# Mutational analysis of an antibody Fv against a PilZ domain-containing protein

Target, a PilZ domain-containing protein from Oligoflexales (possibly one domain of it): MGAKEDKSPRNYFRLEYPNEVRPRIFIDKNSYPVINLCEGGVKFAIDPRKDDVEAERVHEAVIVFHNSDQTEVIGKVIRSEKDSVVLKLSEGVPLQQIMAEQRFLLNKYGTLRRPLEEK

Starting Fv: VH: EVQLQQSGTVLARPGASVKMSCEASGYTLTHSSIHWVKQRPGQGLEWIGAIKLNNGETSYIQKFKGKAKLTAVTSTTSVYMELSSLTNEDSAVYYCTLYPFLKQDPYWGQGTLVTVSA VL: EIVLTQSPVTLSVTPGDSVSLSCRASRDVDELLHWFQQTSHESPRLLIKYANQLQSGIPSRFSGSGSGTDFTLSINSVETEDFGMYFCQQTKGGTRTFGGGTKLEIK

Modelled complex:
């Protein structure tokens, strides 16, 4: 994809999900609700008492969307927070899938959620 | 357990075409691709291309565009590779492979030997 | 297309020696570089996935390192079963090219 493009600091294609329509990301034998995502990144919720997503490993994962569409992604942890993990994706979500999700959210809620500020 | 069964040895003349098969059996394969690899005697591995089992979408390395054609039978785990305009350079073992996502080891077929001779 | 260059072409060692095999990519492949072993007339066996992730059932004397364009497969204390061919493979983008291989042989 456009790996050498200087990306804008804006989150034009980052989607924030309301709790009731969060996609699931499947890693190994576990799944987690997706908080937000873009072409090159995904943030998902974890239970800090049970879950440990290794920061030093490349993870293969499948994201399953509300309509049962699936996207295979590959990435590494770039940030671990108390209740969430962020993967930077070296093989990520296709733009066409991002646009389809954007249309779904607009149709269902009338607007898009603003990206959460980094803590 | 997943198994990849390939068709048998082919003897062919230069200029002919050959079609070989790879059948996957076992676990659900809807999110997987079958990849093809060439190995000439005493030489390394060459990736030829891949075909997605769910939709038949193909990709090829440039060297094999026009030489190899990958097809799949809809709603099955059988794929085929056709090699055209055979030359001595095409004499090799051809492997099909399956790389399951989610940290499973790849599966390899037993290989199909193609021998091209006048 | 991404070219992988393996060195050395041949490495002659005595069992018990420790060795390093090199793989260099013509472009940045992140960590999407894998190592295969072929010790017989059978199909290759995956040793290392994603540069450094040792696969199940592979002895711990094997390890991998690197990122980007320079990668190394290390074998600590080579055993007689380890002699054979080693191939790197990259999976970035849409193709899955292999290196030319390194032959590990008994001195």
């Amino acid at each position: 994809m456009g790996a050498k493009e200087d990306k804008s600091p804006r989150n034009y294609f980052r989607l924030e999900y309301p709790n009731e329509v969060r996609p699931r990301i499947f890693i190994d034998k576990n799944s987690y609700p997706v908080i937000n995502l873009c072409e090159g990144g995904v943030k998902f919720a974890i239970d800090p008492r049970k879950d440990d997503v290794e920061a030093e490993r490349v993870h293969e994962a499948v994201i399953v969307f509300h309509n049962s569409d699936q996207t295979e992604v590959i990435g590494k942890v770039i940030r671990s927070e108390k209740d969430s993990v962020v993967l930077k994706l070296s093989e990520g979500v296709p733009l066409q899938q991002i646009m389809a999700e954007q249309r779904f959210l607009l149709n269902k809620y009338g607007t898009l959620r603003r990206p959460l500020e980094e803590k | 357990e997943v198994q990849l069964q390939q068709s048998g040895t082919v003897l062919a003349r230069p200029g002919a075409s050959v079609k070989m098969s790879c059948e996957a059996s076992g676990y659900t394969l809807t999110h997987s691709s079958i990849h093809w690899v060439k190995q000439r005697p005493g030489q390394g591995l060459e990736w030829i291309g891949a075909i997605k089992l769910n939709n038949g979408e193909t990709s090829y390395i440039q060297k094999f565009k026009g030489k190899a054609k990958l097809t799949a039978v809809t709603s099955t785990t059988s794929v085929y590779m056709e090699l055209s305009s055979l030359t001595n350079e095409d004499s090799a073992v051809y492997y099909c492979t399956l790389y399951p996502f989610l940290k499973q080891d790849p599966y390899w077929g037993q290989g199909t030997l193609v021998t091209v001779s006048a | 297309e991404i070219v992988l260059t393996q060195s050395p072409v041949t490495l002659s060692v005595t069992p018990g020696d420790s060795v390093s095999l090199s793989c260099r990519a013509s472009r940045d492949v992140d960590e999407l570089l894998h190592w295969f072993q072929q010790t017989s007339h059978e199909s290759p066996r995956l040793l290392i996935k994603y540069a450094n992730q040792l696969q199940s059932g592979i002895p711990s004397r094997f390890s991998g390192s690197g990122s980007g364009t320079d990668f190394t497969l290390s074998i600590n204390s080579v055993e007689t079963e380890d002699f054979g061919m080693y191939f790197c493979q990259q999976t970035k983008g849409g193709t899955r090219t292999f290196g030319g291989g390194t032959k590990l042989e008994i001195k």

The site spans several target strands and an adjoining loop. Binder residues carry the prefix H: (heavy chain) or L: (light chain), target residues have none, and numbering is sequential along each chain. All structures and binding outcomes here come from computation, not measurement.

Initially, H:Phe101 in CDR-H3 lies across Glu60, Ala61, Val62, Glu72 and Ile74. Glu60 forms a salt bridge with L:Lys49 and hydrogen bonds with L:Tyr50 and the H:Leu102 backbone. Around them, H:His31 meets Gln70, L:Glu31 pairs with Lys76, and L:Gln53 contacts the loop residues Arg57 and Val58. Each mutant is made from, and compared with, the best design so far, called the parent.

## 1. L:K49Y and L:G93A

Swap in L:K49Y and L:G93A, and the Fv ends up a far weaker predicted binder. Tyrosine cannot reproduce the framework lysine's salt bridge to Glu60, while alanine adds a methyl group where L:Gly93 grazes Glu91. The mutant cannot be placed reliably on the target, so the cause is unresolved. The starting design remains the parent.

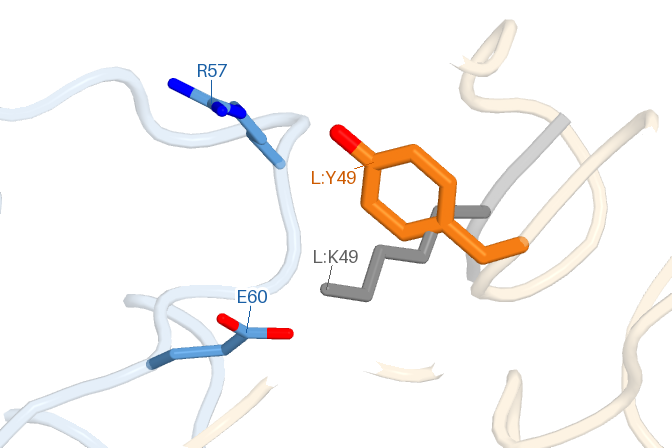
L:K49Y near Arg57 and Glu60, with the old side chain gray, the new one orange and target residues blue. These views use one predicted model apiece and draw its polar contacts as dashes; a bond that most other predictions lack is treated as absent in the text.

## 2. H:H31N and H:P100L

The predicted effect of H:H31N and H:P100L on binding is an improvement, and both are carried forward. In CDR-H1, histidine's packing against Gln70 gives way to asparagine's marginal contact with Gln70 and Glu72. Neither residue at H:100 steadily touches the target.

The pose shifts: H:Leu102 gains packing against Glu60 and Glu72, and L:Asp30 against Ser90, while H:Phe101 leaves Glu60, Ala61 and Ile74. Removing proline may let CDR-H3 settle differently, but neither mutation is tested alone.

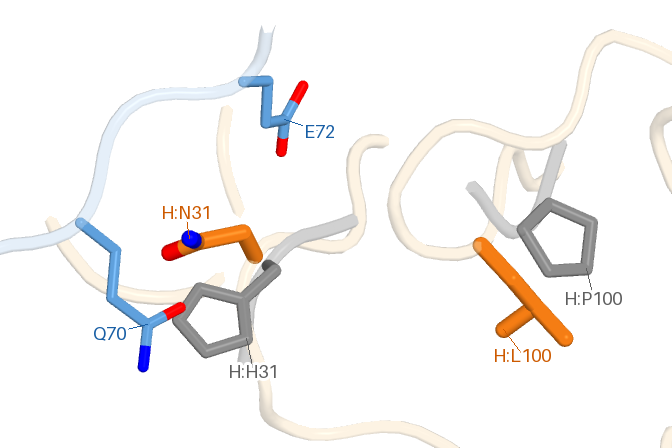
H:H31N and H:P100L, with Gln70 and Glu72.

## 3. H:K103H and L:Y50F

In short, H:K103H with L:Y50F is predicted to weaken binding, and the parent stands. Phenylalanine preserves the CDR-L2 packing against Val58, Glu60 and Ile74 but lacks the hydroxyl that bonds to Glu60. That loss may outweigh new backbone hydrogen bonds from L:Gly93 to Glu91 and from H:His103 to Glu60, which the lysine only brushes. H:Leu102 also leaves Glu72.

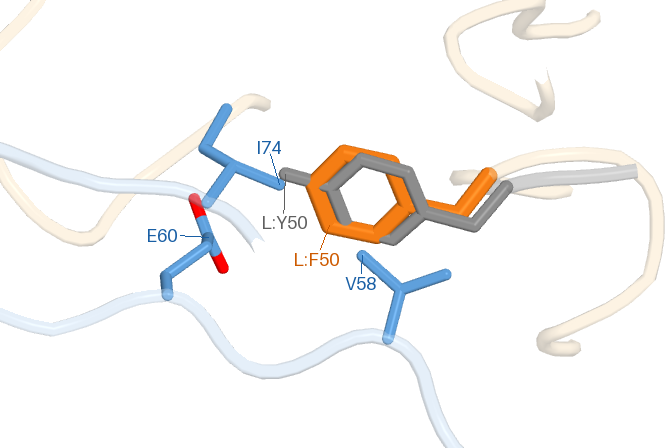
L:Y50F with Val58, Glu60 and Ile74.

## 4. H:N31W and L:T91L

Our calculations indicate that H:N31W and L:T91L favor complex formation, and this mutant becomes the parent. Where asparagine scarcely reaches the target, tryptophan rests against Phe26, Val62 and Gln70 and hydrogen-bonds to Gln70. H:Phe101 regains Glu60, Ala61 and Ile74, although H:Leu102 loses Glu72.

A large ring with a hydrogen-bond donor plausibly suits this hydrophobic patch with a polar edge. L:Leu91 grazes Glu91, as threonine does, and also Ile74, so it may contribute too.

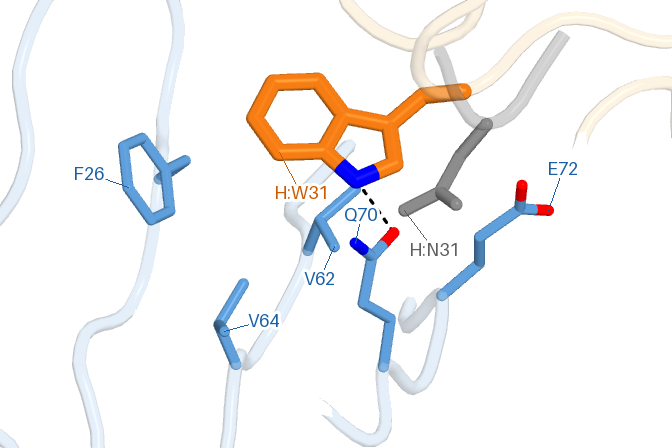
H:N31W with Phe26, Val62 and Gln70, the old binder superimposed on the new pose.

## 5. L:K49E and L:Y50A

With L:K49E and L:Y50A swapped in, predicted binding ends up far weaker, and neither is kept. Glutamate puts a like charge in place of the lysine paired with Glu60, while alanine removes tyrosine's ring packing and hydrogen bond. Repulsion and lost contact are plausible causes, but there is no dependable model of the complex to confirm them.

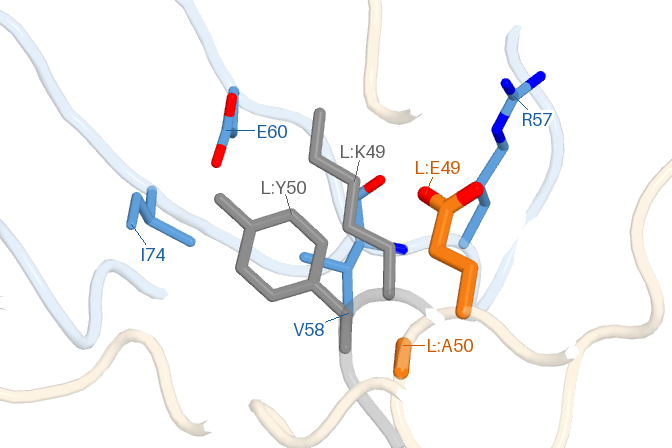
L:Y50A and L:K49E with Arg57, Val58, Glu60 and Ile74.

## 6. H:W31Y and L:K92R

Judged against the parent, the computed effect of H:W31Y and L:K92R is reduced binding, so both are dropped. Tyrosine still packs against and bonds to Gln70 but loses Phe26 and Val62, suggesting that tryptophan's larger ring matters. Arginine, like lysine, only skims Ser90 and Glu91. Elsewhere, H:Leu102 loses Phe26 and its backbone bond to Glu60, and L:Asp30 its bond to Ser90.

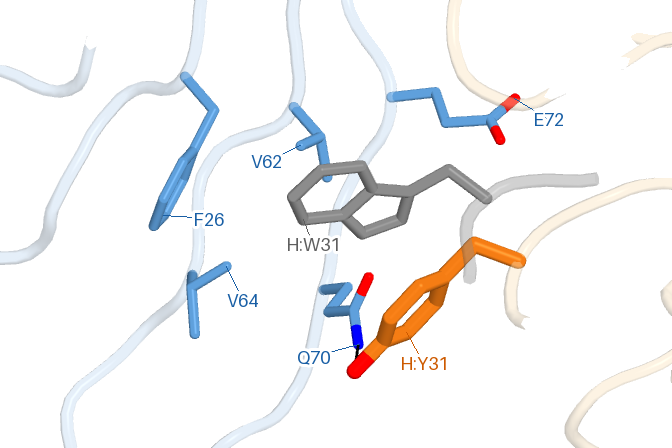
H:W31Y with Phe26, Val62 and Gln70.

## 7. L:L32F and L:G94E

The short version for L:L32F with L:G94E is much worse predicted binding, leaving the parent unchanged. Leucine lies against Ser90 and Glu91, whereas phenylalanine meets Val58 and Ser90. L:Glu94 loses glycine's faint contact with Glu91. The pose shifts, moving H:Trp31 off Phe26 and Val62 onto Thr71 and Pro94. Either the added bulk or a negative charge near Glu91 could drive this displacement.

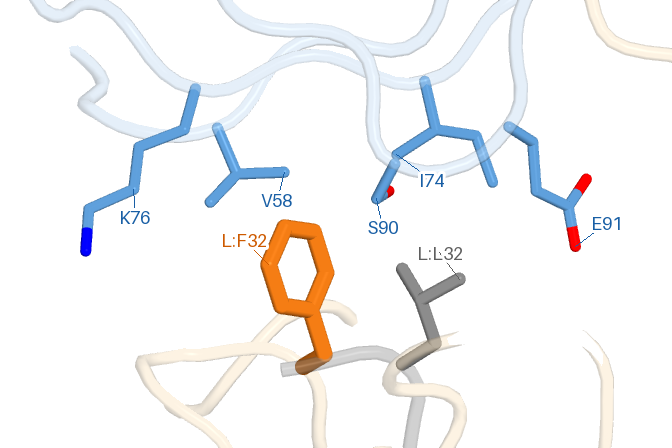
L:L32F with Val58, Ser90 and Glu91.

## 8. H:F101K and H:L102R

The calculations indicate that H:F101K and H:L102R disfavor complex formation, and neither is retained. Lysine keeps only Val62 from phenylalanine's broad footprint and adds a hydrogen bond to Gln70. Arginine keeps Ala61 and Val62 and bonds to the Asp28 backbone, but gives up leucine's contacts with Phe26 and Glu60. Despite its flanking glutamates, this surface appears to prefer hydrophobic cover to flexible cations.

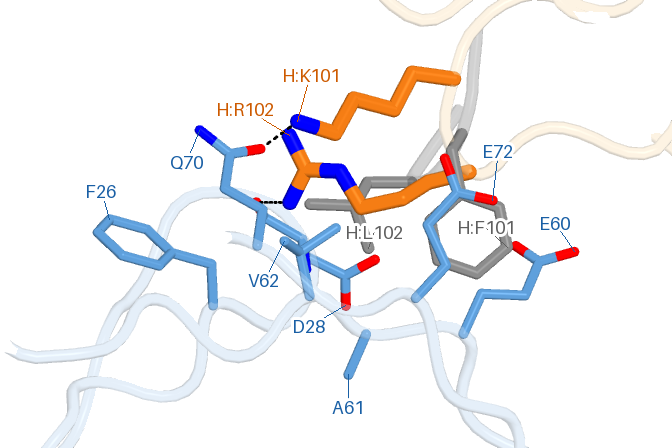
H:L102R and H:F101K with Phe26, Asp28, Glu60, Val62 and Gln70.

## 9. L:D30N and L:E31N

Swap in L:D30N and L:E31N, and the modelled binder ends up far weaker, so the parent stays. In CDR-L1, L:Asn30 loses aspartate's packing and hydrogen bond with Ser90. L:Asn31, shorter than glutamate and neutral, forfeits the Lys76 salt bridge and hardly reaches Val58. H:Trp31 also loses Phe26, Val62 and its Gln70 bond, suggesting that one or both acids help seat the whole Fv.

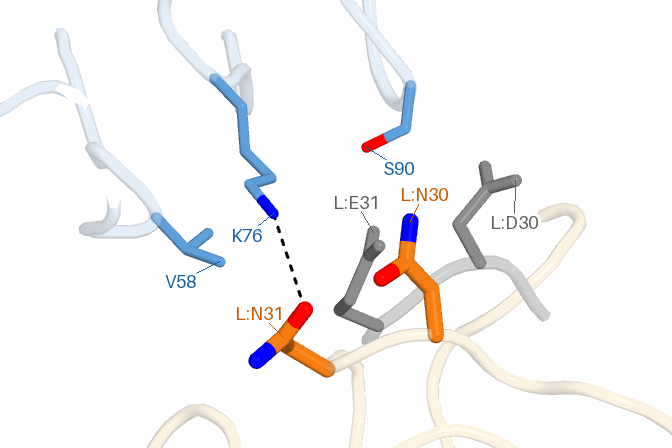
L:E31N and L:D30N with Val58, Lys76 and Ser90.

## 10. H:N55T and L:Q53E

The expected effect of H:N55T and L:Q53E on binding is a large reduction, and both are discarded. Position H:55 makes no lasting contact before or after. L:Glu53 keeps glutamine's bond to the Val58 backbone and replaces its packing and hydrogen bond at Arg57 with a salt bridge. However, L:Glu31 leaves Val58, and H:Leu102 loses Phe26 and its Glu60 bond. The local contacts do not explain so large a decline.

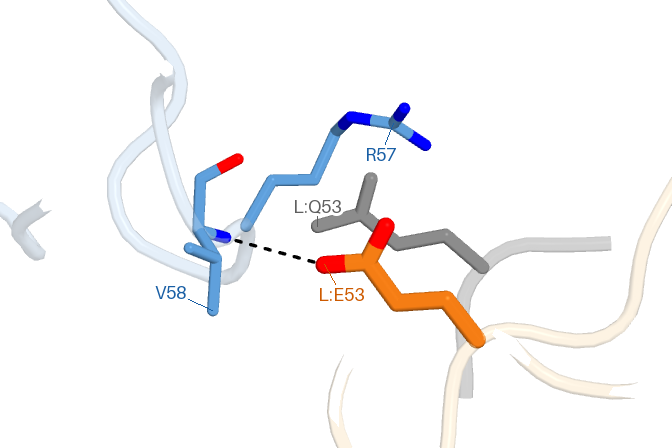
L:Q53E with Arg57 and Val58.

## 11. H:N54Q and L:Y50W

In brief, H:N54Q with L:Y50W is predicted to bind far worse and is not adopted. Tryptophan reproduces tyrosine's packing and Glu60 hydrogen bond, while H:Gln54 trades a glancing contact with Gln70 for a bond to the Ser68 backbone. Despite some new CDR-H3 packing, the bonds from H:Trp31 to Gln70 and H:Leu102 to Glu60 disappear. Either larger side chain may disturb the heavy chain's fit.

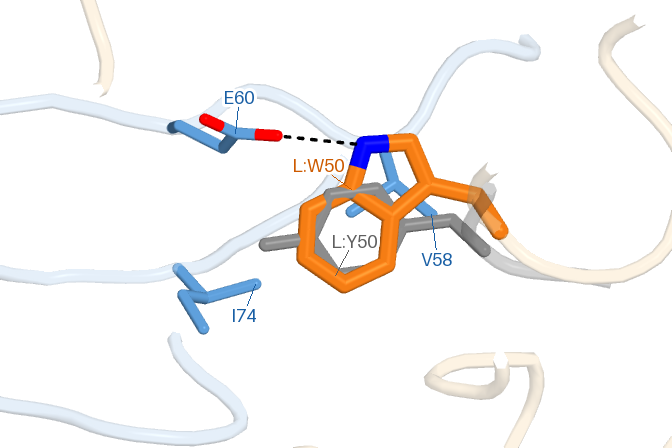
L:Y50W with Val58, Glu60 and Ile74.

## 12. H:L102I and L:K49A

By our calculations, H:L102I and L:K49A disfavor complex formation, so the parent is kept. Isoleucine still covers Glu60, Ala61 and Val62 but loses Phe26 and the backbone bond to Glu60, perhaps through branching close to the main chain. Alanine removes the Glu60 salt bridge. H:Phe101 leaves Glu72 and Ile74, and new links from H:Lys52 to Glu72 and the H:Lys103 backbone to Glu60 apparently do not compensate.

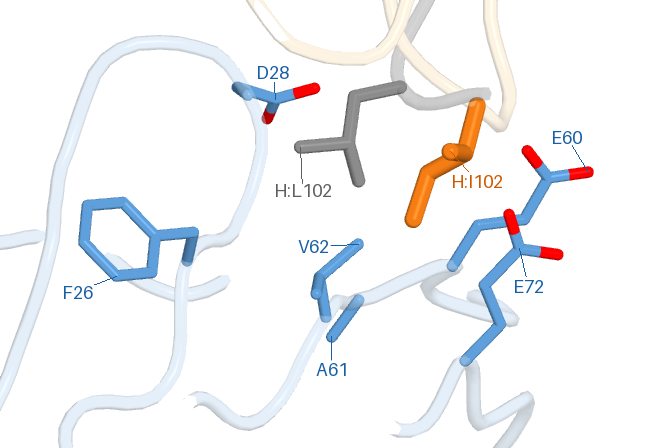
H:L102I with Phe26, Glu60, Ala61 and Val62.

## 13. H:W31H and L:E31W

Introduce H:W31H and L:E31W, and predicted binding ends up far weaker. Neither is carried forward. Histidine touches Gln70 and Glu72 but leaves Phe26 and Val62. L:Trp31 rests against Val58, Lys76 and Ser90, yet cannot supply glutamate's salt bridge. H:Leu102 also disengages from Glu60. Lost hydrophobic cover and lost charge pairing may both contribute.

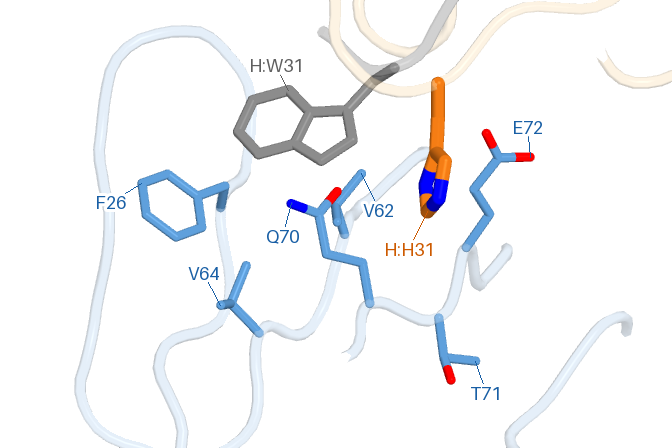
H:W31H with Phe26, Val62, Gln70 and Glu72.

## 14. H:S32A and H:P106E

The modelled effect of H:S32A and H:P106E on binding is an improvement, making this mutant the parent. Neither position steadily contacts the target in either design. H:Tyr99 gains packing against Glu60, while L:Lys49 loses its salt bridge, which therefore appears dispensable here. An indirect change in loop shape is possible, but the contacts leave the gain largely unexplained.

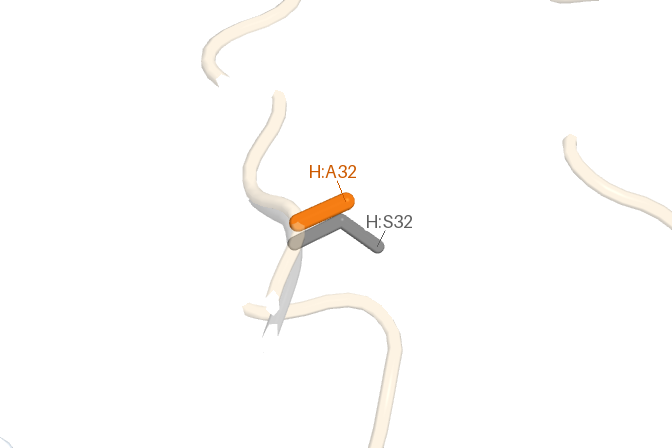
H:S32A, with no target residue close enough to draw.

## 15. H:F101T and L:L32S

The short version for H:F101T with L:L32S is far worse expected binding, and the parent stands. Threonine replaces phenylalanine's broad packing with a hydrogen bond to Glu72, and serine loses leucine's contact with Ser90 and Glu91. H:Leu102 also leaves Glu60, and L:Asp30 no longer bonds to Ser90. Small polar side chains probably cover too little of these surfaces.

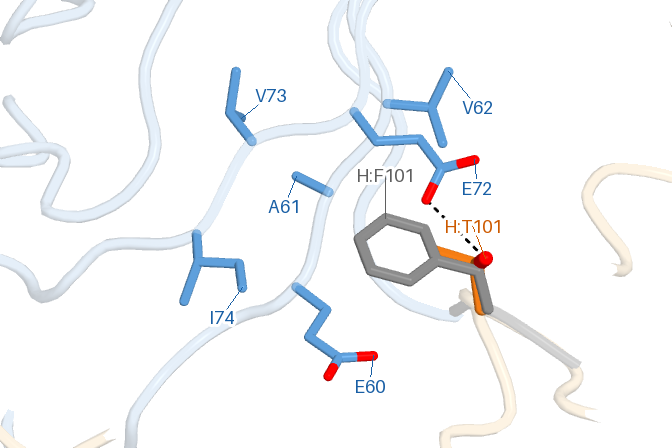
H:F101T with Glu60, Ala61, Val62, Glu72 and Ile74.

## Final design and target preferences

Mutant 14 is the best overall and is predicted to bind far better than the starting Fv. It carries H:H31W, H:S32A, H:P100L, H:P106E and L:T91L.

Final Fv: VH: EVQLQQSGTVLARPGASVKMSCEASGYTLTWASIHWVKQRPGQGLEWIGAIKLNNGETSYIQKFKGKAKLTAVTSTTSVYMELSSLTNEDSAVYYCTLYLFLKQDEYWGQGTLVTVSA VL: EIVLTQSPVTLSVTPGDSVSLSCRASRDVDELLHWFQQTSHESPRLLIKYANQLQSGIPSRFSGSGSGTDFTLSINSVETEDFGMYFCQQLKGGTRTFGGGTKLEIK

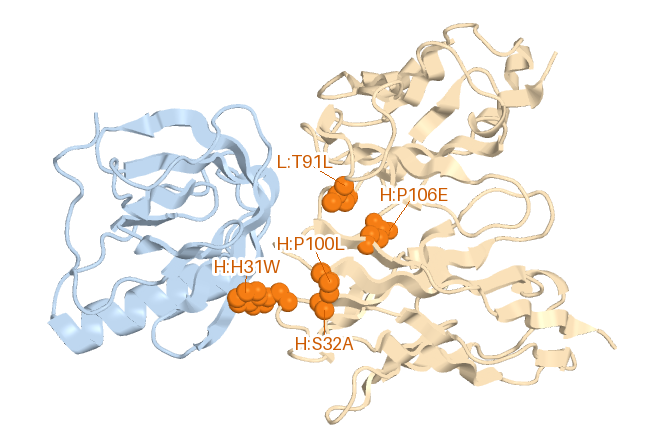
The final complex, with the target pale blue, the binder pale orange and side chains that differ from the start as orange spheres.

The predictions favor hydrophobic cover over the target strands: tryptophan at H:31 for Phe26, Val62 and Gln70, with phenylalanine at H:101 and leucine at H:102 over Ala61 and Val62. They also favor hydrogen-bond donors around Glu60, supplied by L:Tyr50, H:Tyr99 and the H:Leu102 backbone. At the rim, the preferred design pairs L:Glu31 with Lys76 and H:Lys52 with Glu72. It keeps neutral L:Gln53 beside Arg57, L:Asp30 and L:Leu32 against Ser90, and the L:Gly93 backbone bonded to Glu91.

The models disfavor smaller rings at H:31, charged or small polar residues at the CDR-H3 contact patch, and loss of the CDR-L1 acids. Every mutant replacing L:Tyr50 or L:Lys49 also fares worse in the predictions, although the lysine's salt bridge is absent from the final model. Both CDR-H3 proline replacements occur in improved mutants, so positions outside the contact surface deserve attention. Because the mutations come in pairs, each single-position preference remains an inference.